The target is a DUF503 domain-containing protein from unclassified Candidatus Aminicenantes.

Target sequence: MIIGLLEIELYFPSSHSLKEKRKILHRIKDKIQKKYNVALAELDYLDKWQRSRLGFVTLNNNKNLIVSIFNKIITEIDFLAEGEITFHQVNFW

Starting minibinder sequence: SKQERLKTTIAIMKPKALMKLLNQSEEAFEFLKDDPEEREFVYKFMKLVRDIAKELKKKKPEYREELKKVIKEFDELLEKIEEYN

Here is the predicted structure of the unmutated complex.
Amino acid sequence: MIIGLLEIELYFPSSHSLKEKRKILHRIKDKIQKKYNVALAELDYLDKWQRSRLGFVTLNNNKNLIVSIFNKIITEIDFLAEGEITFHQVNFW
Amino acid sequence: SKQERLKTTIAIMKPKALMKLLNQSEEAFEFLKDDPEEREFVYKFMKLVRDIAKELKKKKPEYREELKKVIKEFDELLEKIEEYN
Repeated sequence: MIIGLLEIELYFPSSHSLKEKRKILHRIKDKIQKKYNVALAELDYLDKWQRSRLGFVTLNNNKNLIVSIFNKIITEIDFLAEGEITFHQVNFW
Repeated sequence: SKQERLKTTIAIMKPKALMKLLNQSEEAFEFLKDDPEEREFVYKFMKLVRDIAKELKKKKPEYREELKKVIKEFDELLEKIEEYN
């Protein structure tokens, strides 16, 4: 059994308020949670108009499946083009 | 440390996200319950999440009732695992 944590930092050049950022994040979070069995949290930059850090946690007995899920999440967020991924990091237990 | 990042991530989760961790842990237990090492891994993770949820209940009164239900569900699964041992 393996626990995976994916952390992603995002930059939103088109966001000019917390309200605008929250709308973008809501769409991203809904899209990801609809497709993937992951527990999600907003980790940082809650008070910043143009930045966010998201965390995704999942459990699986197959590390390669976790890696695949996380790569698909990264690709999905990048494809949505509502923000730019500035950093991501993966950890396993 | 990566352990602290995991704990911090869980500590920020809303009750719905904690319930996803519970459901994943229950599925893992049912799939792997005959393997003592896997059973112990799931138990330790669930205890970690449950203990964090208890601290969250103290800190976030707006989620108190939802967290109370989450903790009850975690306690029930932890008891089920303990009885299986």

Every structure and outcome here is a computed prediction, not a laboratory measurement.

Is there any binding penalty from isoleucine in place of Phe41? This residue in the binder's third helix rests against the target's Met1, Ile3 and Trp93.

Prediction: None, and no bonus either. Isoleucine keeps only the contact with Met1, where the binder's Val42 now settles and its Glu38 stops packing. The aromatic ring seems dispensable, and the starting design remains the incumbent, the best so far.

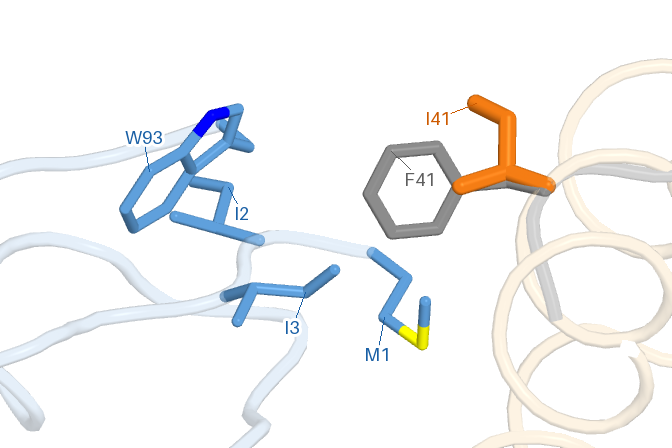
Isoleucine (orange) in place of the binder's Phe41 (gray), with the target's Met1, Ile3 and Trp93 in blue. In every panel, a dashed line is a polar contact in that particular model; only those that persist from model to model count as bonds in the text.

How does valine in place of Phe45 rate as a modification? One turn further along the helix, this ring lies against the target's Ile3 and Leu59.

Prediction: Very harmful, most likely. The candidate cannot be placed on the target with confidence. Valine is probably too short to cover this hydrophobic patch, and its branched shape suits helices poorly.

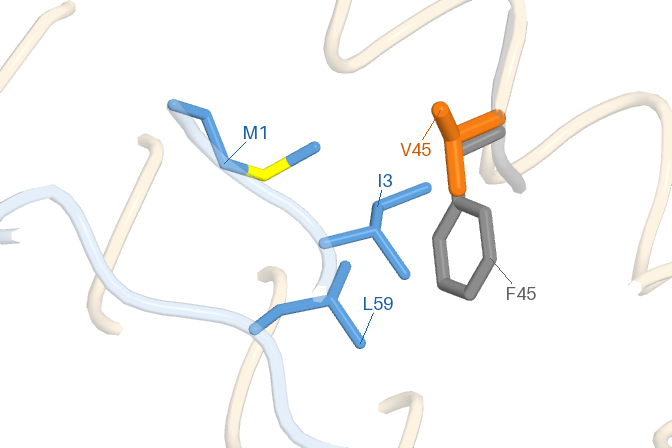
Valine in place of the binder's Phe45, with the target's Met1, Ile3 and Leu59.

Is tyrosine in place of Thr9 likely to harm binding? The threonine, in the binder's first helix, meets Leu5 and Leu43 on the target's strands.

Prediction: Yes, likely very harmful. No reliable bound arrangement emerges, so there are no new contacts to inspect. A long ring tipped with a hydroxyl may be hard to accommodate on this nonpolar surface.

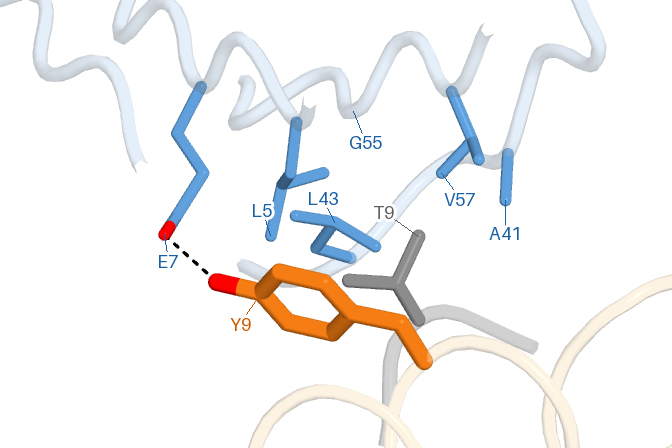
Tyrosine in place of the binder's Thr9, with the target's Leu5, Leu43 and Val57.

Does leucine in place of Val42 weaken or strengthen the binder's grip? This third-helix valine only grazes the target's Met1.

Prediction: It strengthens it. Leucine settles against Met1, although the binder's Glu38 loses its packing there. The longer hydrophobic side chain probably reaches the methionine more easily, and leucine also favors helices. This candidate becomes the incumbent, carrying Leu42 forward.

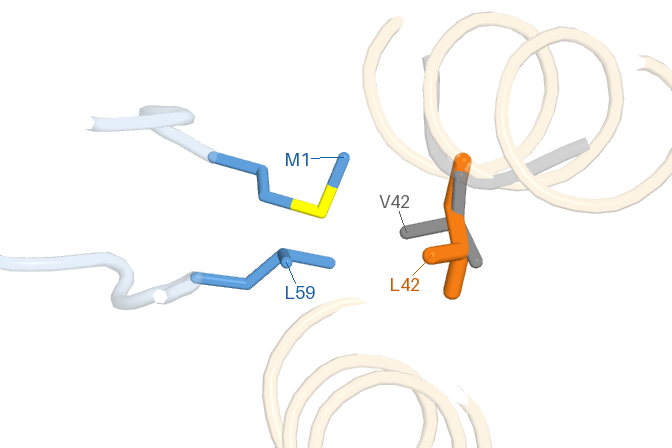
Leucine in place of the binder's Val42, with the target's Met1 and Leu59.

What's the binding verdict on arginine in place of Lys2? At the start of the binder's first helix, the lysine lies along the target's Asn91 and Trp93 and hydrogen-bonds to the backbone of its Phe92.

Prediction: Indifferent, with no real change expected. Arginine reproduces these contacts, suggesting that either long, positive side chain can do the job. The incumbent keeps its lysine.

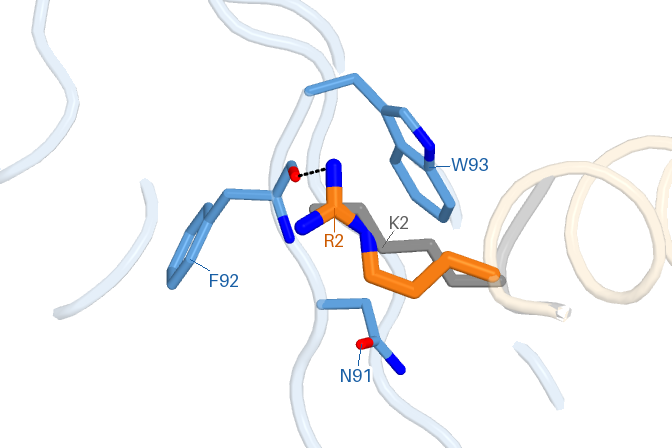
Arginine in place of the binder's Lys2, with the target's Asn91, Phe92 and Trp93.

Does phenylalanine in place of Met13 carry a binding penalty? The methionine sits in the loop after the binder's first helix and touches the target's Ala39 and Val57.

Prediction: Yes, a large one. The binder docks differently, with the new ring against the target's Trp93. A flexible methionine may fit the original site in a way that a rigid ring cannot.

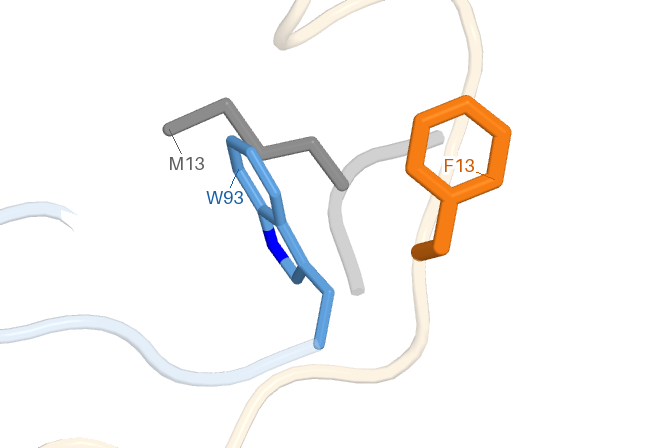
Phenylalanine in place of the binder's Met13, with the target's Trp93 and the earlier binder overlaid on the candidate's pose.

How should we rate aspartate in place of Glu27? This glutamate in the binder's second helix just brushes the target's Asn37.

Prediction: Neutral, most likely. The shorter aspartate keeps the negative charge but makes no consistent contact with the target. There was probably little to lose here, and Glu27 stays.

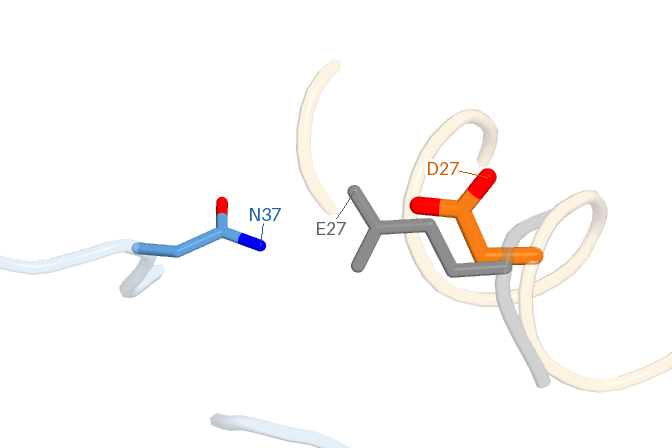
Aspartate in place of the binder's Glu27, with the target's Asn37.

Is binding likely to suffer with tyrosine in place of Leu21? From the binder's second helix, the leucine nestles against the target's Ala39 and Val57.

Prediction: Yes, and severely. The candidate has no dependable docked position. A plausible reason is that this snug hydrophobic site offers neither room for the ring nor a partner for its hydroxyl.

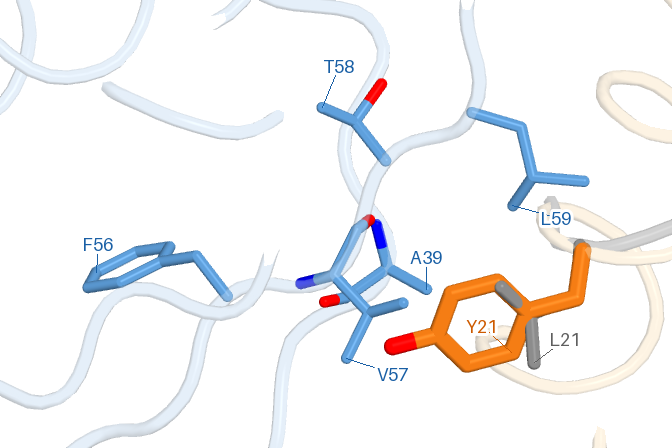
Tyrosine in place of the binder's Leu21, overlaid on the earlier design's pose, with the target's Ala39, Val57 and Leu59.

Would asparagine in place of Glu27 loosen or tighten the grip? The substitution removes the charge from the binder residue that skims the target's Asn37.

Prediction: Neither, as the modelled grip is essentially unchanged. Asparagine makes the same glancing contact. Together with the aspartate result, this suggests that neither length nor charge matters much here, and the incumbent stands.

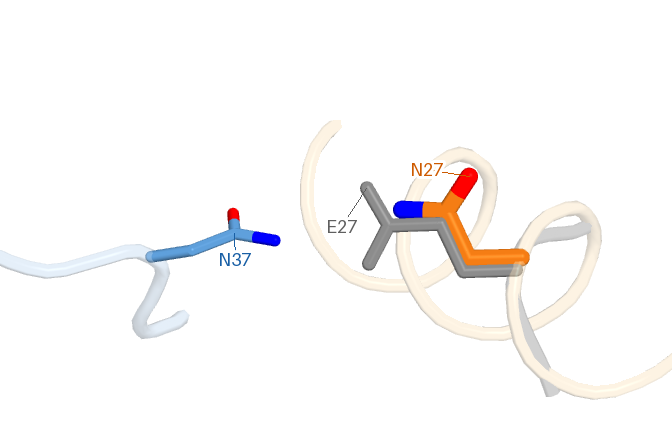
Asparagine in place of the binder's Glu27, with the target's Asn37.

What's the verdict on aspartate in place of Gln3? Near the start of the binder's first helix, the glutamine hydrogen-bonds to the target's Trp93.

Prediction: Favorable, with stronger binding expected. Aspartate bonds to the same residue, so the contacts alone don't explain the gain. A carboxylate may accept the hydrogen bond more strongly, and negative charge often stabilizes the start of a helix. Asp3 joins Leu42 in the new incumbent.

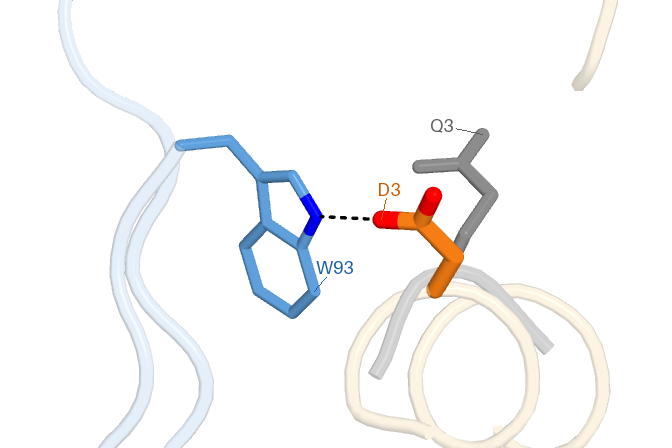
Aspartate in place of the binder's Gln3, with the target's Trp93.

Any binding penalty from tryptophan in place of Phe41? In the incumbent, this third-helix ring still contacts the target's Met1, Ile3 and Trp93.

Prediction: Yes, a penalty. Tryptophan touches the target's Met1, Ile2 and Ile3 but leaves Trp93. The binder's Gln24 and Leu42 also lose their packing against the target's Leu59 and Met1, respectively. Isoleucine gave up Trp93 at no apparent cost, so the likelier cause is extra bulk disturbing the surrounding fit.

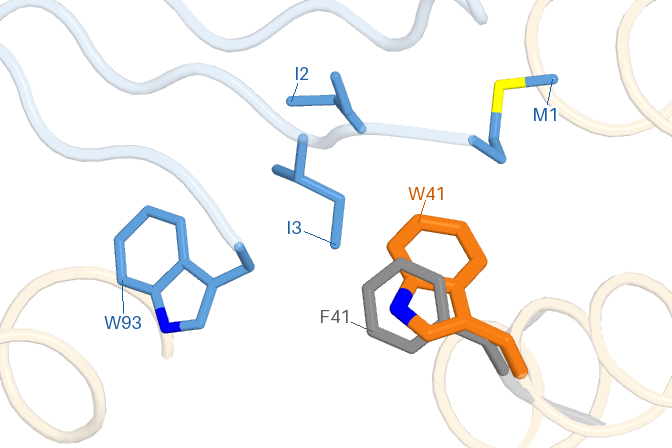
Tryptophan in place of the binder's Phe41, with the target's Met1, Ile2, Ile3 and Trp93.

How does valine in place of Thr9 rate? It trades a hydroxyl for a methyl where the binder's first helix meets the target's Leu5 and Leu43.

Prediction: Very harmful, most likely. The binder adopts another pose, with valine against the target's Leu5, Val57 and Trp93. The side chains are similar in size, and the threonine showed no hydrogen bond to the target, so its contacts don't explain such a large effect.

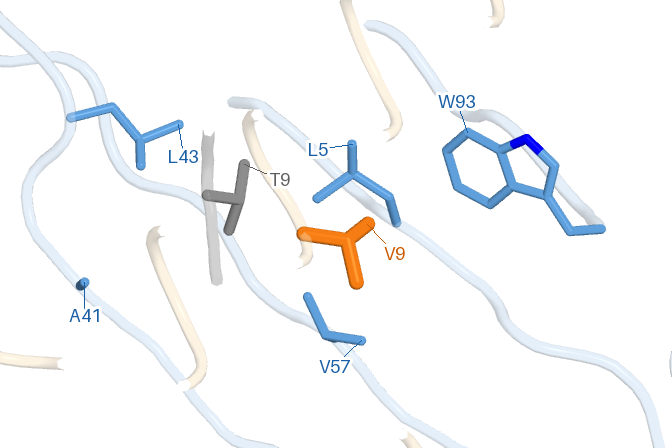
Valine in place of the binder's Thr9, with the target's Leu5, Leu43, Val57 and Trp93.

Is phenylalanine in place of Thr9 likely to be harmful? This puts a plain aromatic ring at the same binder position, beside the target's Leu5 and Leu43.

Prediction: No, likely neutral. The binder shifts, and the ring spreads over the target's Ala39, Leu40, Ala41, Leu43, Gly55 and Val57. The binder's Leu48 reaches the target's Asn37 and Val38, and its Ile52 reaches the target's Ile3, while its Leu6, Ile12 and Met13 lose some packing. Gains and losses seem to cancel, in an arrangement that might not tolerate tyrosine's hydroxyl. Thr9 stays.

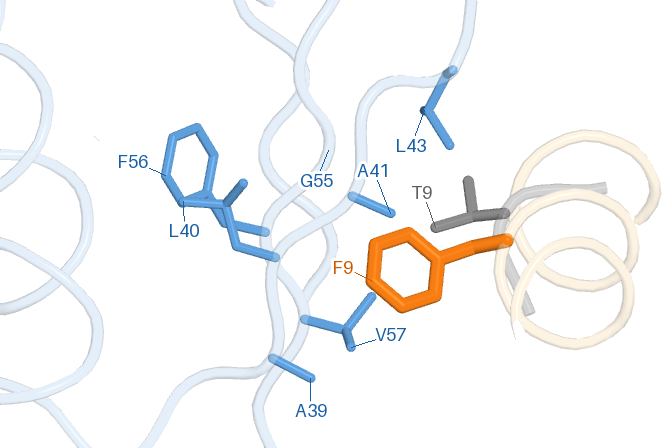
Phenylalanine in place of the binder's Thr9, with the target's Ala39, Ala41, Leu43 and Val57.

Does leucine in place of Ala17 weaken or strengthen the hold on the target? This small residue in the binder's second helix lightly touches the target's Ala39 and Leu40.

Prediction: It weakens it greatly. Leucine presses against Ala39, the binder's Thr9 reaches the target's Gly55, and its Lys20 bonds to the target's backbone at Val38. However, the binder's Gln24 loses a hydrogen bond to the target's backbone at Leu59. Hydrophobic bulk here may keep the helix from seating well.

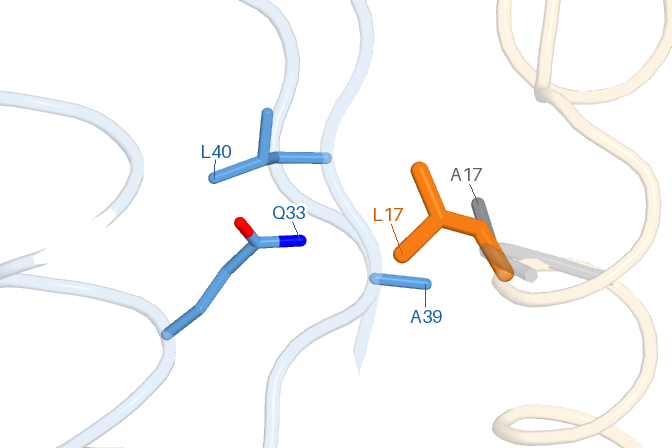
Leucine in place of the binder's Ala17, with the target's Gln33, Ala39 and Leu40.

What's the binding verdict on asparagine in place of Ile12? At the end of the binder's first helix, the isoleucine leans on the target's Ala41 and Leu43.

Prediction: Favorable, with tighter binding expected. Asparagine keeps only Leu43, and the binder's Gln24 loses its bond to the target's Leu59 backbone. In exchange, the binder's Thr9 gains the target's Gly55 and Val57, and its Ala17 settles onto the target's Ala39. Removing the branched side chain may let these neighbors sit closer. The incumbent now carries Asn12 alongside Asp3 and Leu42.

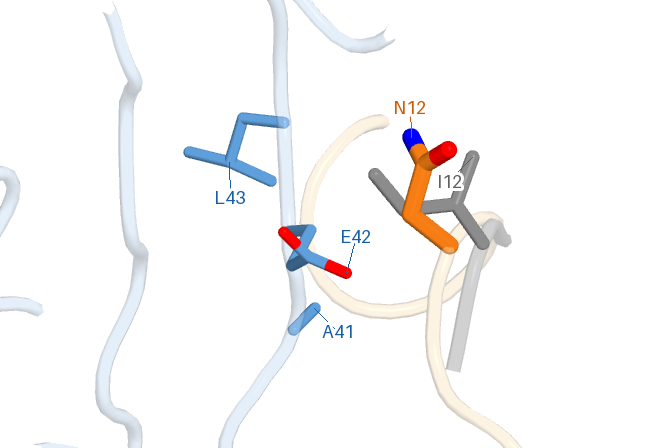
Asparagine in place of the binder's Ile12, with the target's Ala41, Glu42 and Leu43.

Is there a penalty for serine in place of Ala17? The binder's alanine now rests on the target's Ala39.

Prediction: None, but no bonus either. Serine keeps that contact and hydrogen-bonds to the target's Leu40 backbone. Meanwhile, the binder's Thr9 loses the target's Val57, and its Lys20 loses a bond to the target's Val38 backbone. The trade appears even, and Ala17 stays.

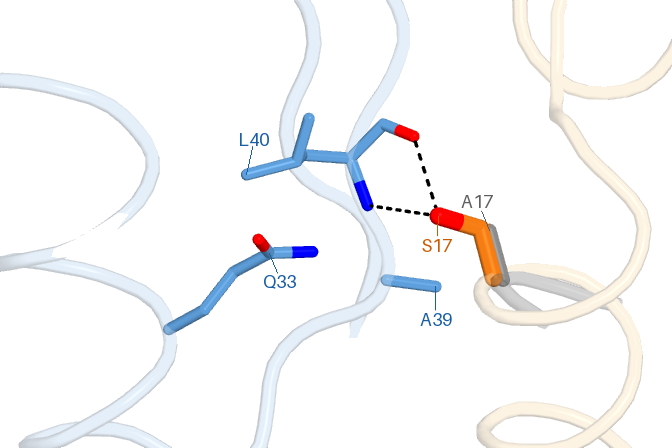
Serine in place of the binder's Ala17, with the target's Gln33, Ala39 and Leu40.

How does glutamate in place of Arg5 rate as a modification? The arginine, in the binder's first helix, lies against the target's Glu7 and forms a salt bridge with it.

Prediction: Neutral, most likely. Glutamate remains against Glu7 despite their like charges and gains a hydrogen bond to the target's Asn91. That bond may offset the repulsion, or the salt bridge may have contributed little. The incumbent keeps Arg5.

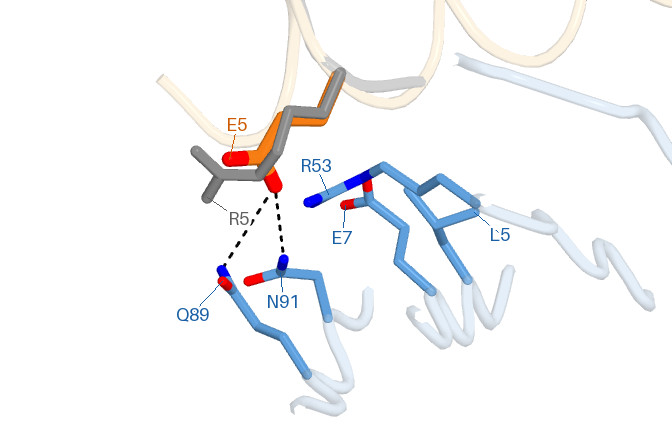
Glutamate in place of the binder's Arg5, with the target's Glu7, Arg53 and Asn91.

Is aspartate in place of Ala17 likely to hurt binding? It introduces a charge where the binder's methyl group meets the target's Ala39.

Prediction: No, likely neutral. Aspartate touches the target's Ala39 and Leu40, hydrogen-bonding to its Gln33 and its Leu40 backbone. The binder's Lys16 and Gln24 gain bonds to the target's Gln33 and Leu59 backbone, respectively, but the losses seen with serine recur. Those losses, and the cost of stripping water from a charge, may cancel the gains. The incumbent stands.

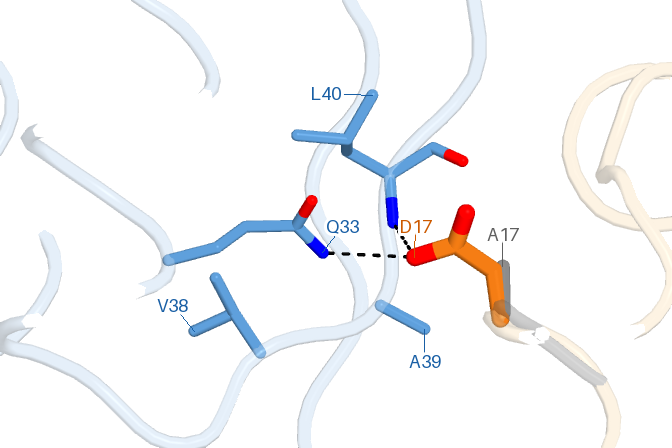
Aspartate in place of the binder's Ala17, with the target's Gln33, Val38, Ala39 and Leu40.

The best design overall has aspartate in place of Gln3, asparagine in place of Ile12 and leucine in place of Val42. It ranks far above the starting design, and its interface is predicted with confidence.

Final sequence: SKDERLKTTIANMKPKALMKLLNQSEEAFEFLKDDPEEREFLYKFMKLVRDIAKELKKKKPEYREELKKVIKEFDELLEKIEEYN

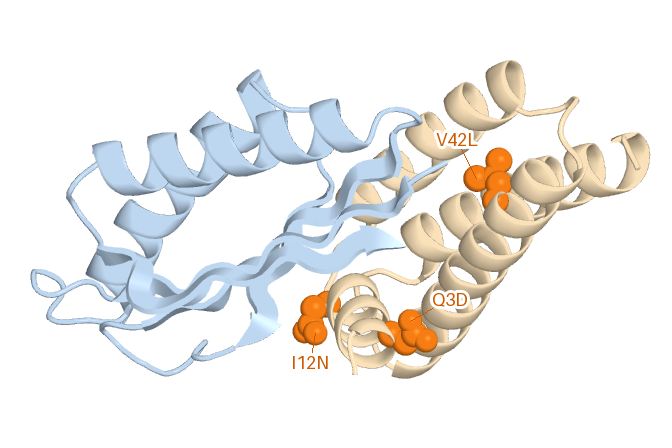
The final complex, with the target pale blue, the binder pale orange and the binder's Asp3, Asn12 and Leu42 side chains as orange spheres.

The predictions favor a binder that covers the target's hydrophobic strands with closely fitted side chains. The binder's Met13 and Leu21 sit over the target's Ala39 and Val57, where they do far better than the aromatic replacements tried. Its Phe45 seems to need its reach to cover the target's Ile3 and Leu59. Near the target's Met1, binder position 41 accepts phenylalanine or isoleucine, and position 42 prefers leucine to valine, although Leu42 is not among the final model's steady contacts.

Around that core, the predictions favor aspartate at binder position 3, bonded to the target's Trp93, and asparagine at position 12, beside the target's Leu43. The binder's Lys20, Gln24 and Glu38 bond to the target's backbone but were never varied. Positions 2, 5 and 27 tolerate the polar alternatives tried, and position 17 accepts alanine or a short polar residue, with no predicted reward for extra hydrogen bonds. Threonine is the safest choice at position 9, where phenylalanine matches it only with a shifted pose. The binder substitutions to avoid, on these predictions, are valine or tyrosine at 9, phenylalanine at 13, leucine at 17, tyrosine at 21, tryptophan at 41 and valine at 45.